Designing a minibinder for a Desulfovibrio acyl carrier protein

The target was an acyl carrier protein from Desulfovibrio.

Target sequence: MEKQQDVWPQVRAVIADIFDRDPAAIAPETRIMADLGGESVDLLEIAVRLNADFGIPVEENVVFLKDLRYLLAECRAEGRTPETALAEAYPHLTEERRRELAREAARPQAAPLLCAADIAAYVAAARSRTWRGSC

Starting binder sequence: MSRRERLAHLRELFRKLERELEEFFEEYRRAIRSGAPPRDEGYSEYFRRRSERFFRRFFSILERLLDMFFELLRE

Structure prediction before any mutation:
Amino acid sequence: MEKQQDVWPQVRAVIADIFDRDPAAIAPETRIMADLGGESVDLLEIAVRLNADFGIPVEENVVFLKDLRYLLAECRAEGRTPETALAEAYPHLTEERRRELAREAARPQAAPLLCAADIAAYVAAARSRTWRGSC
Amino acid sequence: MSRRERLAHLRELFRKLERELEEFFEEYRRAIRSGAPPRDEGYSEYFRRRSERFFRRFFSILERLLDMFFELLRE
């Protein structure tokens, strides 16, 4: 939570700039695809900007939740709980957010769920990783 | 990130950008085959707007990737 707040203004600014919006119009719950009309190339631009601005590698499948529905479908087919699979795939998200994703993505006509806070959570987690060169 | 890791990630980003370009042209070819927009005039305006948005993003990304590459060369 506090780590996410440290990066939020910068992540908000990146998103706002890419979508030509006032930063004040970007809330943590603003959805990149459903609310802003983001497409694949827009996600790539976000990834490139985050890599440049924060010096972190950006794993698109993780930061943008690209495998969410696939993981949930696997869990249903195998009778496993989605919470374990999502914790392994998206450790940067809170348990509460992962539960919300599992619940909402199960709906057959759910709009894309990726929001600005999800991206900020990834950046915060990536910055807290070890930067020691010899490991 | 180390220089080696930054170069590897940069190469990956260039590949992803190339894939985005391929997908854009495939979308264009598919739309032409299907005849989805009416008459050439409406079709031209539709793809002009799509193309302007896509290439604005594409060149913005490319410019940044090139900046990153030249920064690596200076190191």

All structures and binding effects described here came from computation, not from measurement.

The first round made the mutation E20V in the binder's first helix. Glu20 had hydrogen-bonded to the target's Ser40 and rested against Ser40 and Val41. With E20V, the binder was expected to bind far less tightly, so the starting design remained the incumbent, the best so far. The variant could not be placed reliably on the target. Valine's side chain cannot hydrogen-bond, which probably cost the binder an anchor.

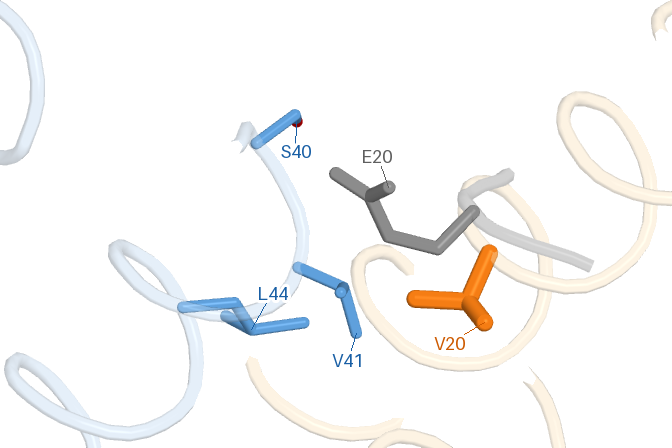
E20V overlaid on the earlier pose near Ser40, Val41 and Leu44, with the old side chain gray, the new one orange and target residues blue. The close-ups each come from a single predicted structure, whose polar contacts are dashed; the text counts only contacts that most of the models share.

Round 2 combined K16R and R64M. Lys16 had touched the target's Leu44 and formed a salt bridge with Glu60, while Arg64 lay against Val48 and Arg49. The variant was predicted to bind the target far better and became the incumbent. Arg16 kept lysine's contacts and added a hydrogen bond to Ser40, though it sat near the target's positive Lys66. Met64 kept the packing without holding a positive charge beside Arg49. Relief of that repulsion was a plausible reason, but neither mutation was tested alone.

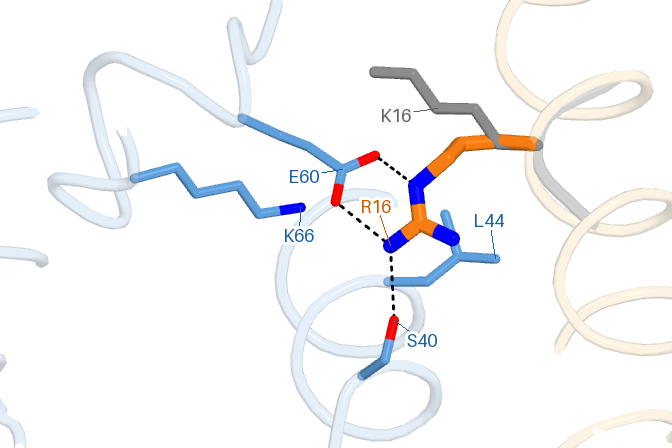
K16R with the target's Ser40, Leu44, Glu60 and Lys66.

Round 3 tried S60G in the second helix, where Ser60 had hydrogen-bonded to the target's Glu45. With glycine present, the binder's modelled hold stayed about the same, and the incumbent was kept. Gly60 made no lasting contact, while the binder's Arg57 picked up the target's Asp42 and the backbone of Ile18. The serine's bond seemed dispensable, or was offset by these gains.

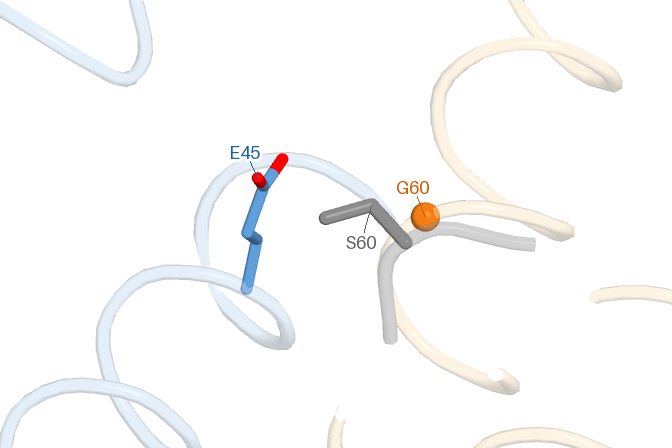
S60G beside the target's Glu45.

Round 4 paired E12R with M68E. Glu12 had no regular partner on the target, and Met68 leaned on its Ala52. The pair was a large predicted loss for binding and was dropped. No dependable pose emerged. A carboxylate may have been unwelcome beside the nonpolar Ala52, although the charge reversal at position 12 could also have mattered.

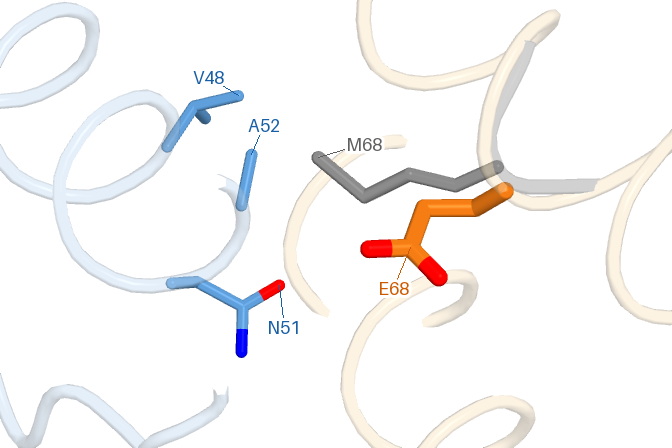
M68E overlaid on the earlier pose, near the target's Val48, Asn51 and Ala52.

Round 5 brought E20Y and R50M. In the incumbent, Glu20 hydrogen-bonded to both the target's Ser40 and the backbone of Val41, and Arg50 paired with Glu39. These mutations yielded a binder expected to grip far less firmly, and they were discarded. Its position on the target was uncertain. Methionine could not keep the salt bridge and tyrosine was a bulky substitute for a carboxylate, so either might have been responsible.

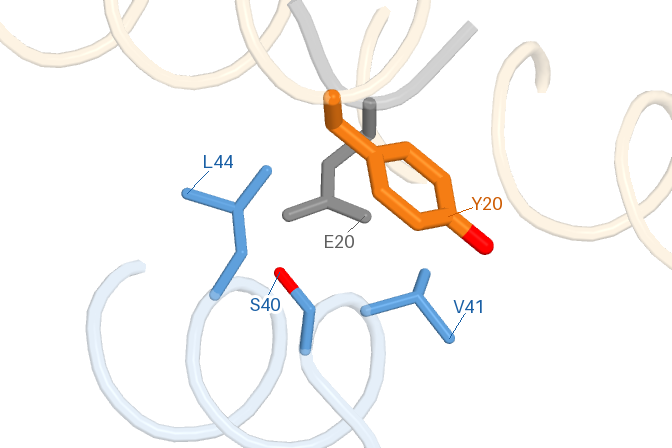
E20Y with the target's Ser40, Val41 and Leu44.

Round 6 tested R57W. Arg57, in the second helix, had lain against the target's Val41 and formed a salt bridge with Glu45. With R57W, the binder was expected to bind much less tightly, and arginine stayed. Trp57 touched Val41 and Leu44 and hydrogen-bonded to Glu45, but the pose shifted. The binder's Arg50 and Arg53 lost their salt bridges to Glu39 and Asp42, and its Phe54 left Val41. The rigid ring apparently made its own contacts at its neighbors' expense.

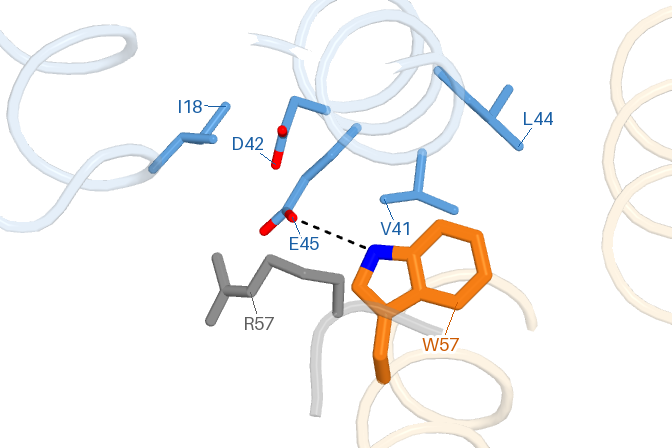
R57W among the target's Ile18, Val41, Asp42, Leu44 and Glu45.

Round 7 combined M1S, L17V, R53I and R57F. Met1 had touched the target's Ile56 and Pro57, Leu17 had touched Leu44, and Arg53 and Arg57 had paired with Asp42 and Glu45. The variant was predicted to bind far worse and was set aside. It had no trustworthy pose. Removing positive charges from an acidic patch was a likely cause, though the shortened side chains at positions 1 and 17 could have contributed.

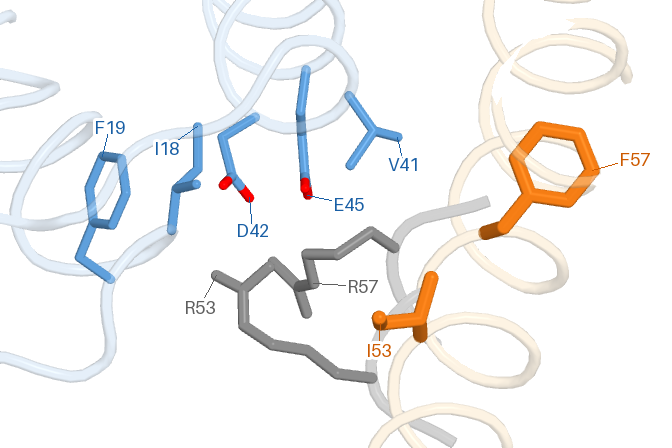
R57F and R53I overlaid on the earlier pose, near the target's Ile18, Phe19, Val41, Asp42 and Glu45.

Round 8 introduced L13K and R16H in the first helix. Leu13 had rested on the target's Val48, and Arg16 had contacted Ser40, Leu44 and Glu60. With both present, the computed hold was roughly unchanged, so the incumbent stood. Lys13 still touched Val48, hydrogen-bonded to the backbone of Val58 and took over the salt bridge to Glu60. His16 kept Leu44 and hydrogen-bonded to Glu60. The positive partner for Glu60 could apparently come from either position.

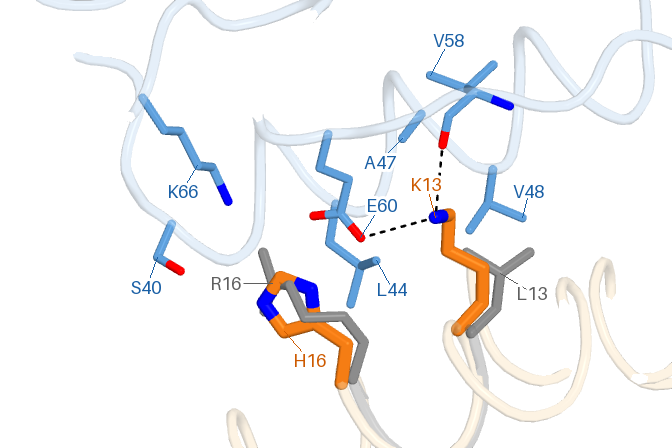
R16H and L13K with the target's Ser40, Leu44, Ala47, Val48, Val58, Glu60 and Lys66.

Round 9 tried E20K, replacing the glutamate that bonded to the target's Ser40 and the Val41 backbone. E20K was a predicted loss for binding and was not kept. Lys20 still hydrogen-bonded to Ser40 and touched Leu44, but it lost Val41 and came close to the like-charged Lys66. A carboxylate can accept a hydrogen bond from a backbone amide, which the side chains of lysine and valine cannot, and this may explain the preference for glutamate.

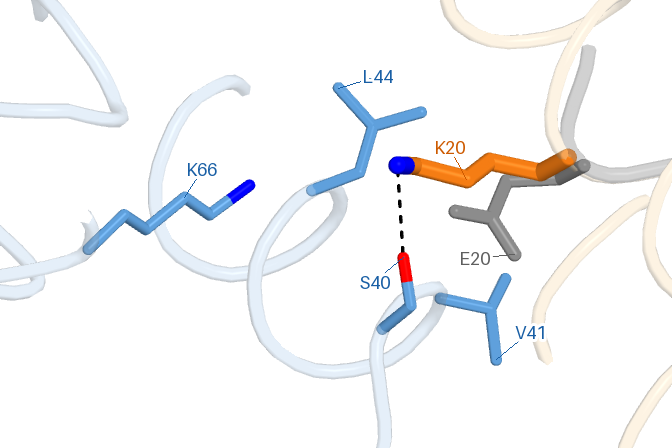
E20K with the target's Ser40, Val41, Leu44 and Lys66.

Round 10 made L13F, where leucine had touched only the target's Val48. This yielded a binder predicted to grip more firmly, and it became the incumbent. Phe13 spread across Leu44, Ala47, Val48 and Asn51. The broad ring probably covered this largely nonpolar helix face more completely, and with no other mutation present, the gain could be assigned to it.

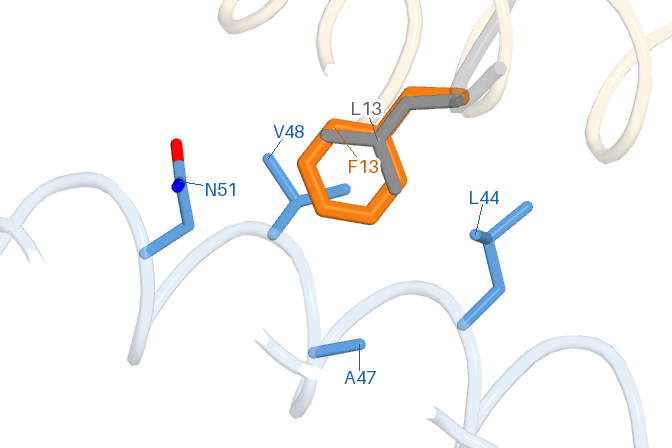
L13F against the target's Leu44, Ala47, Val48 and Asn51.

Round 11 tested F54H in the second helix, where Phe54 had rested on the target's Val41. With F54H, the binder was expected to bind less tightly, so phenylalanine was retained. His54 still touched Val41, and the binder's Arg57 even gained salt bridges to Asp20 and Asp42. The contacts alone did not explain the loss, but a smaller, polar ring may have been a poorer cover for valine.

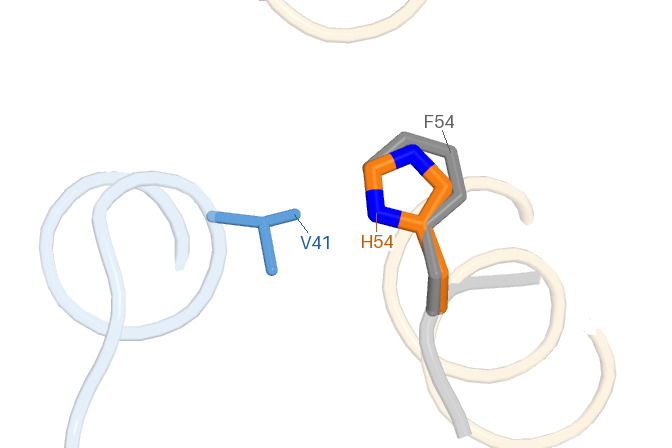
F54H next to the target's Val41.

Round 12 tried H9M. His9 had touched the target's Pro57 and Val58 and hydrogen-bonded to the Val58 backbone. The H9M variant was predicted to bind about as well, leaving the incumbent in place. Met9 touched only Pro57, so the backbone bond seemed not to be essential.

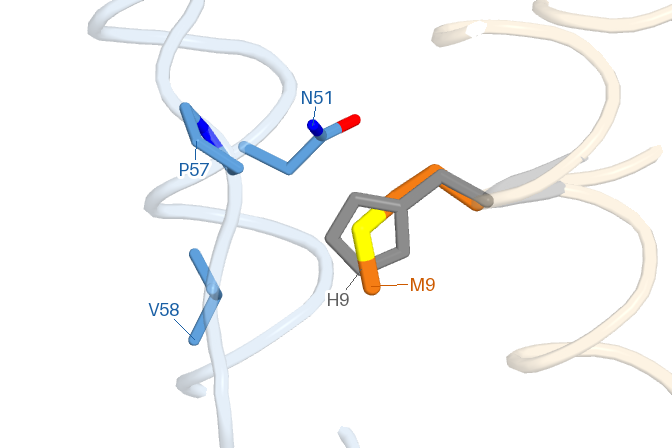
H9M near the target's Asn51, Pro57 and Val58.

Round 13 combined S2W, E5L, F54V and M68W. Ser2 and Glu5 had no persistent contacts, Phe54 sat on the target's Val41, and Met68 grazed Val48 and Asn51. With these mutations present, the modelled hold loosened sharply, and none was kept. No clear binding arrangement was found. Shrinking Phe54 may have hurt, in line with round 11, but the bulky additions elsewhere could not be ruled out.

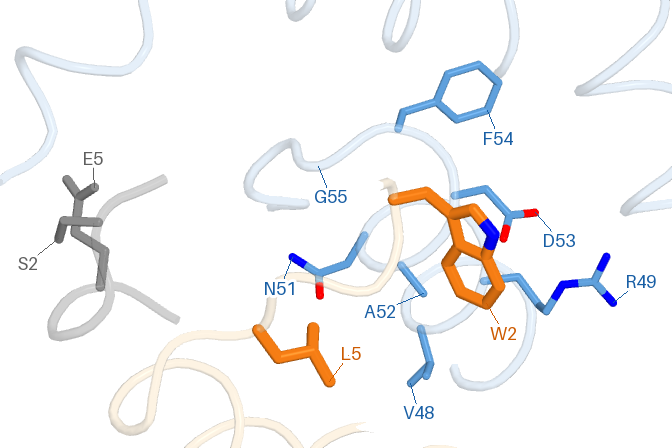
E5L and S2W overlaid on the earlier pose, near the target's Val48, Arg49 and Asn51 through Gly55.

Round 14 paired F58Y with M68I. Phe58 had not engaged the target, and Met68 only brushed its Val48 and Asn51. The pair was predicted to be roughly binding-neutral and was not adopted. Tyr58 stayed out of contact, and Ile68 lightly touched Val48, Asn51 and Ala52. Conservative changes at the interface's edge seemed to matter little.

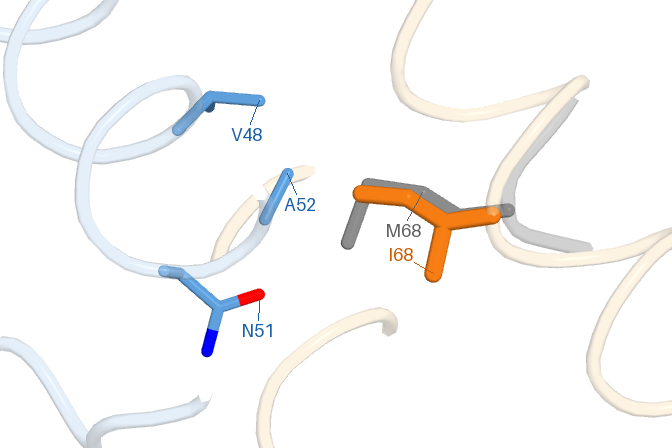
M68I near the target's Val48, Asn51 and Ala52.

Round 15 brought together H9M, E22R, P38E and S60T. His9 had contacted the target's Pro57 and Val58, and Ser60 had bonded to Glu45, while Glu22 and the loop residue Pro38 had no steady partners. The set yielded a binder expected to grip more firmly, and all four mutations passed into the new incumbent. Met9 lay against Pro57 and Val58, Thr60 just grazed Glu45, and Arg22 and Glu38 stayed clear of the target. These contacts did not account for the gain, and H9M alone had made little difference in round 12.

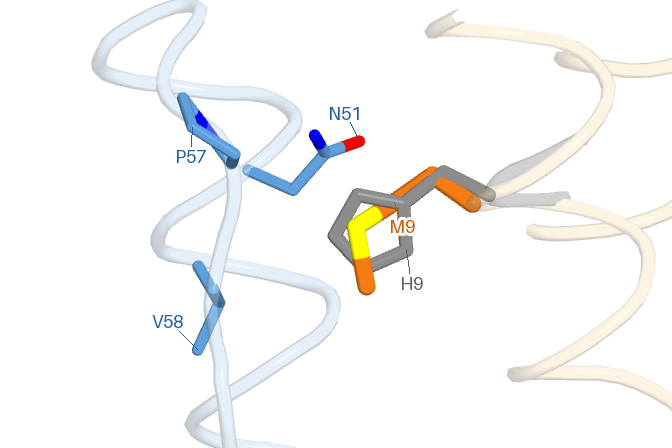
H9M with the target's Asn51, Pro57 and Val58.

Round 16 combined R16S, R53Y, T60I and I61V. Arg16 and Arg53 had formed salt bridges with the target's Glu60 and Asp42, Thr60 had skimmed Glu45, and Ile61 had packed against Leu44 and Glu45. With this set, the binder was expected to bind far less tightly, and the incumbent stood. The variant lacked a credible pose, perhaps because both helices lost a charged anchor while position 61 was trimmed.

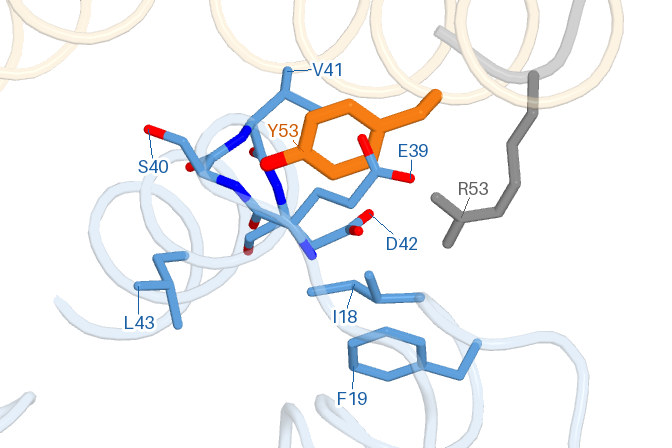
R53Y overlaid on the earlier pose, near the target's Ile18, Phe19 and Glu39 through Leu43.

Round 17 tried E5P, R16N, E20Q and R53Q. Glu5 had no stable contact, Arg16 and Arg53 paired with the target's Glu60 and Asp42, and Glu20 bonded to Ser40 and Val41. The variant was predicted to bind far worse and was dropped. Its placement was again unresolved. Neutral amides cannot form salt bridges, and proline can distort a helix, so several causes were possible.

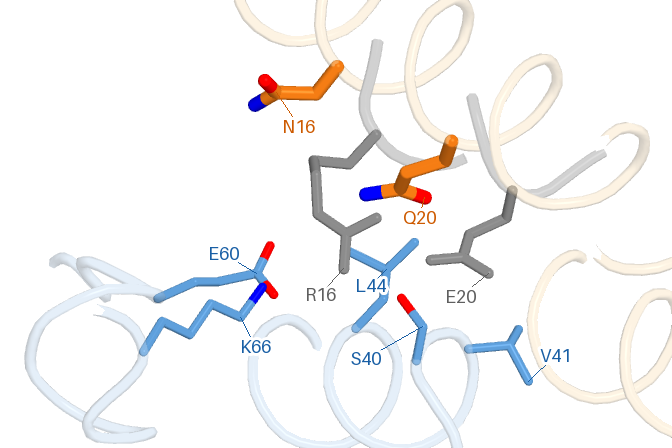
E20Q and R16N overlaid on the earlier pose, near the target's Ser40, Val41, Leu44, Glu60 and Lys66.

Round 18 made M9Y, F13I, R50N and L65G. Met9 had touched the target's Pro57 and Val58, Phe13 had covered Ala47, Val48 and Asn51, Arg50 had paired with Glu39, and Leu65 had rested on Val48. With these in place, the computed hold loosened greatly, and the incumbent was kept. Tyr9 moved to Asn51 and the Ala47 backbone, Ile13 retained only Val48, and Asn50 and Gly65 lost touch with the target. Thinner packing around Val48 and the missing salt bridge probably both counted.

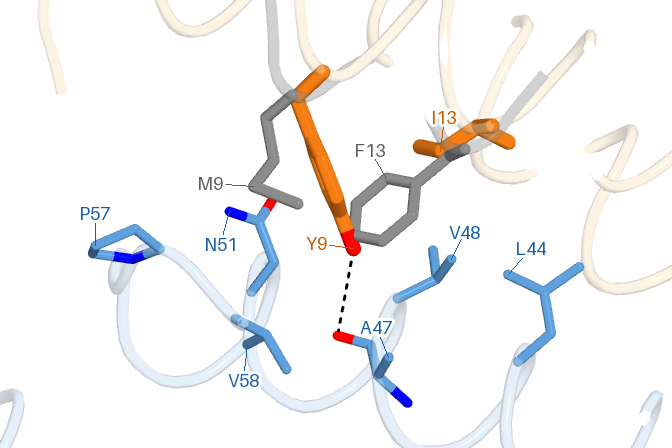
M9Y and F13I with the target's Leu44, Ala47, Val48, Asn51, Pro57 and Val58.

Round 19 combined F13M, L17D, R53Y and M68L. Phe13 had covered the target's Ala47, Val48 and Asn51, Leu17 had touched Leu44, Arg53 had paired with Asp42, and Met68 had brushed Val48 and Asn51. The set was a large predicted loss for binding and was discarded. No convincing pose resulted. Placing aspartate against the nonpolar Leu44 was one suspect, alongside the loss of the ring and the salt bridge.

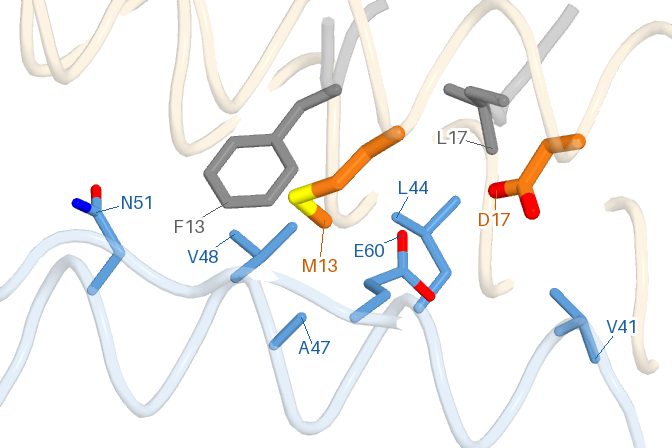
F13M and L17D overlaid on the earlier pose, near the target's Val41, Leu44, Ala47, Val48, Asn51 and Glu60.

The best design overall was the one from round 15, carrying H9M, L13F, K16R, E22R, P38E, S60T and R64M. It had a confidently modelled interface and was predicted to bind far better than the start.

Final binder sequence: MSRRERLAMLREFFRRLERELREFFEEYRRAIRSGAPERDEGYSEYFRRRSERFFRRFFTILEMLLDMFFELLRE

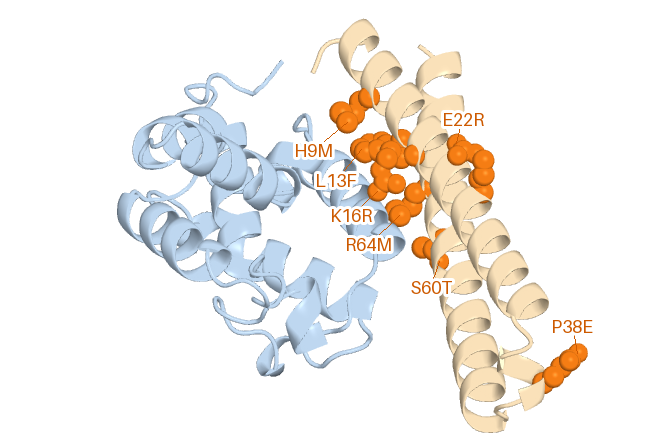
The whole final complex, with the target pale blue, the binder pale orange and side chains that differ from the start as orange spheres.

The predictions favored a binder that covered the target's Val41, Leu44, Ala47 and Val48 with nonpolar side chains. Phenylalanine beat leucine at binder position 13 and histidine at 54, with Leu17, Ile61, Met64 and Leu65 completing the cover. Met1 and Met9 reached the target loop around Pro57, although histidine served about as well at 9.

Around that core, the predictions favored matched polar partners: Glu20 for the target's Ser40 and Val41 backbone, Arg16 for Glu60, and Arg50, Arg53 and Arg57 for the acidic Glu39, Asp42 and Glu45. Single mutations supported Glu20 and Arg57, while the other arginines were changed only in combinations. Binder positions 58 and 60 appeared more tolerant.

The predictions argued against replacing Glu20 or putting a bulky ring at 57. Less directly, they disfavored stripping away the salt bridges, shrinking the core side chains, setting acidic groups against nonpolar target surface, and placing a positive charge beside the target's Arg49.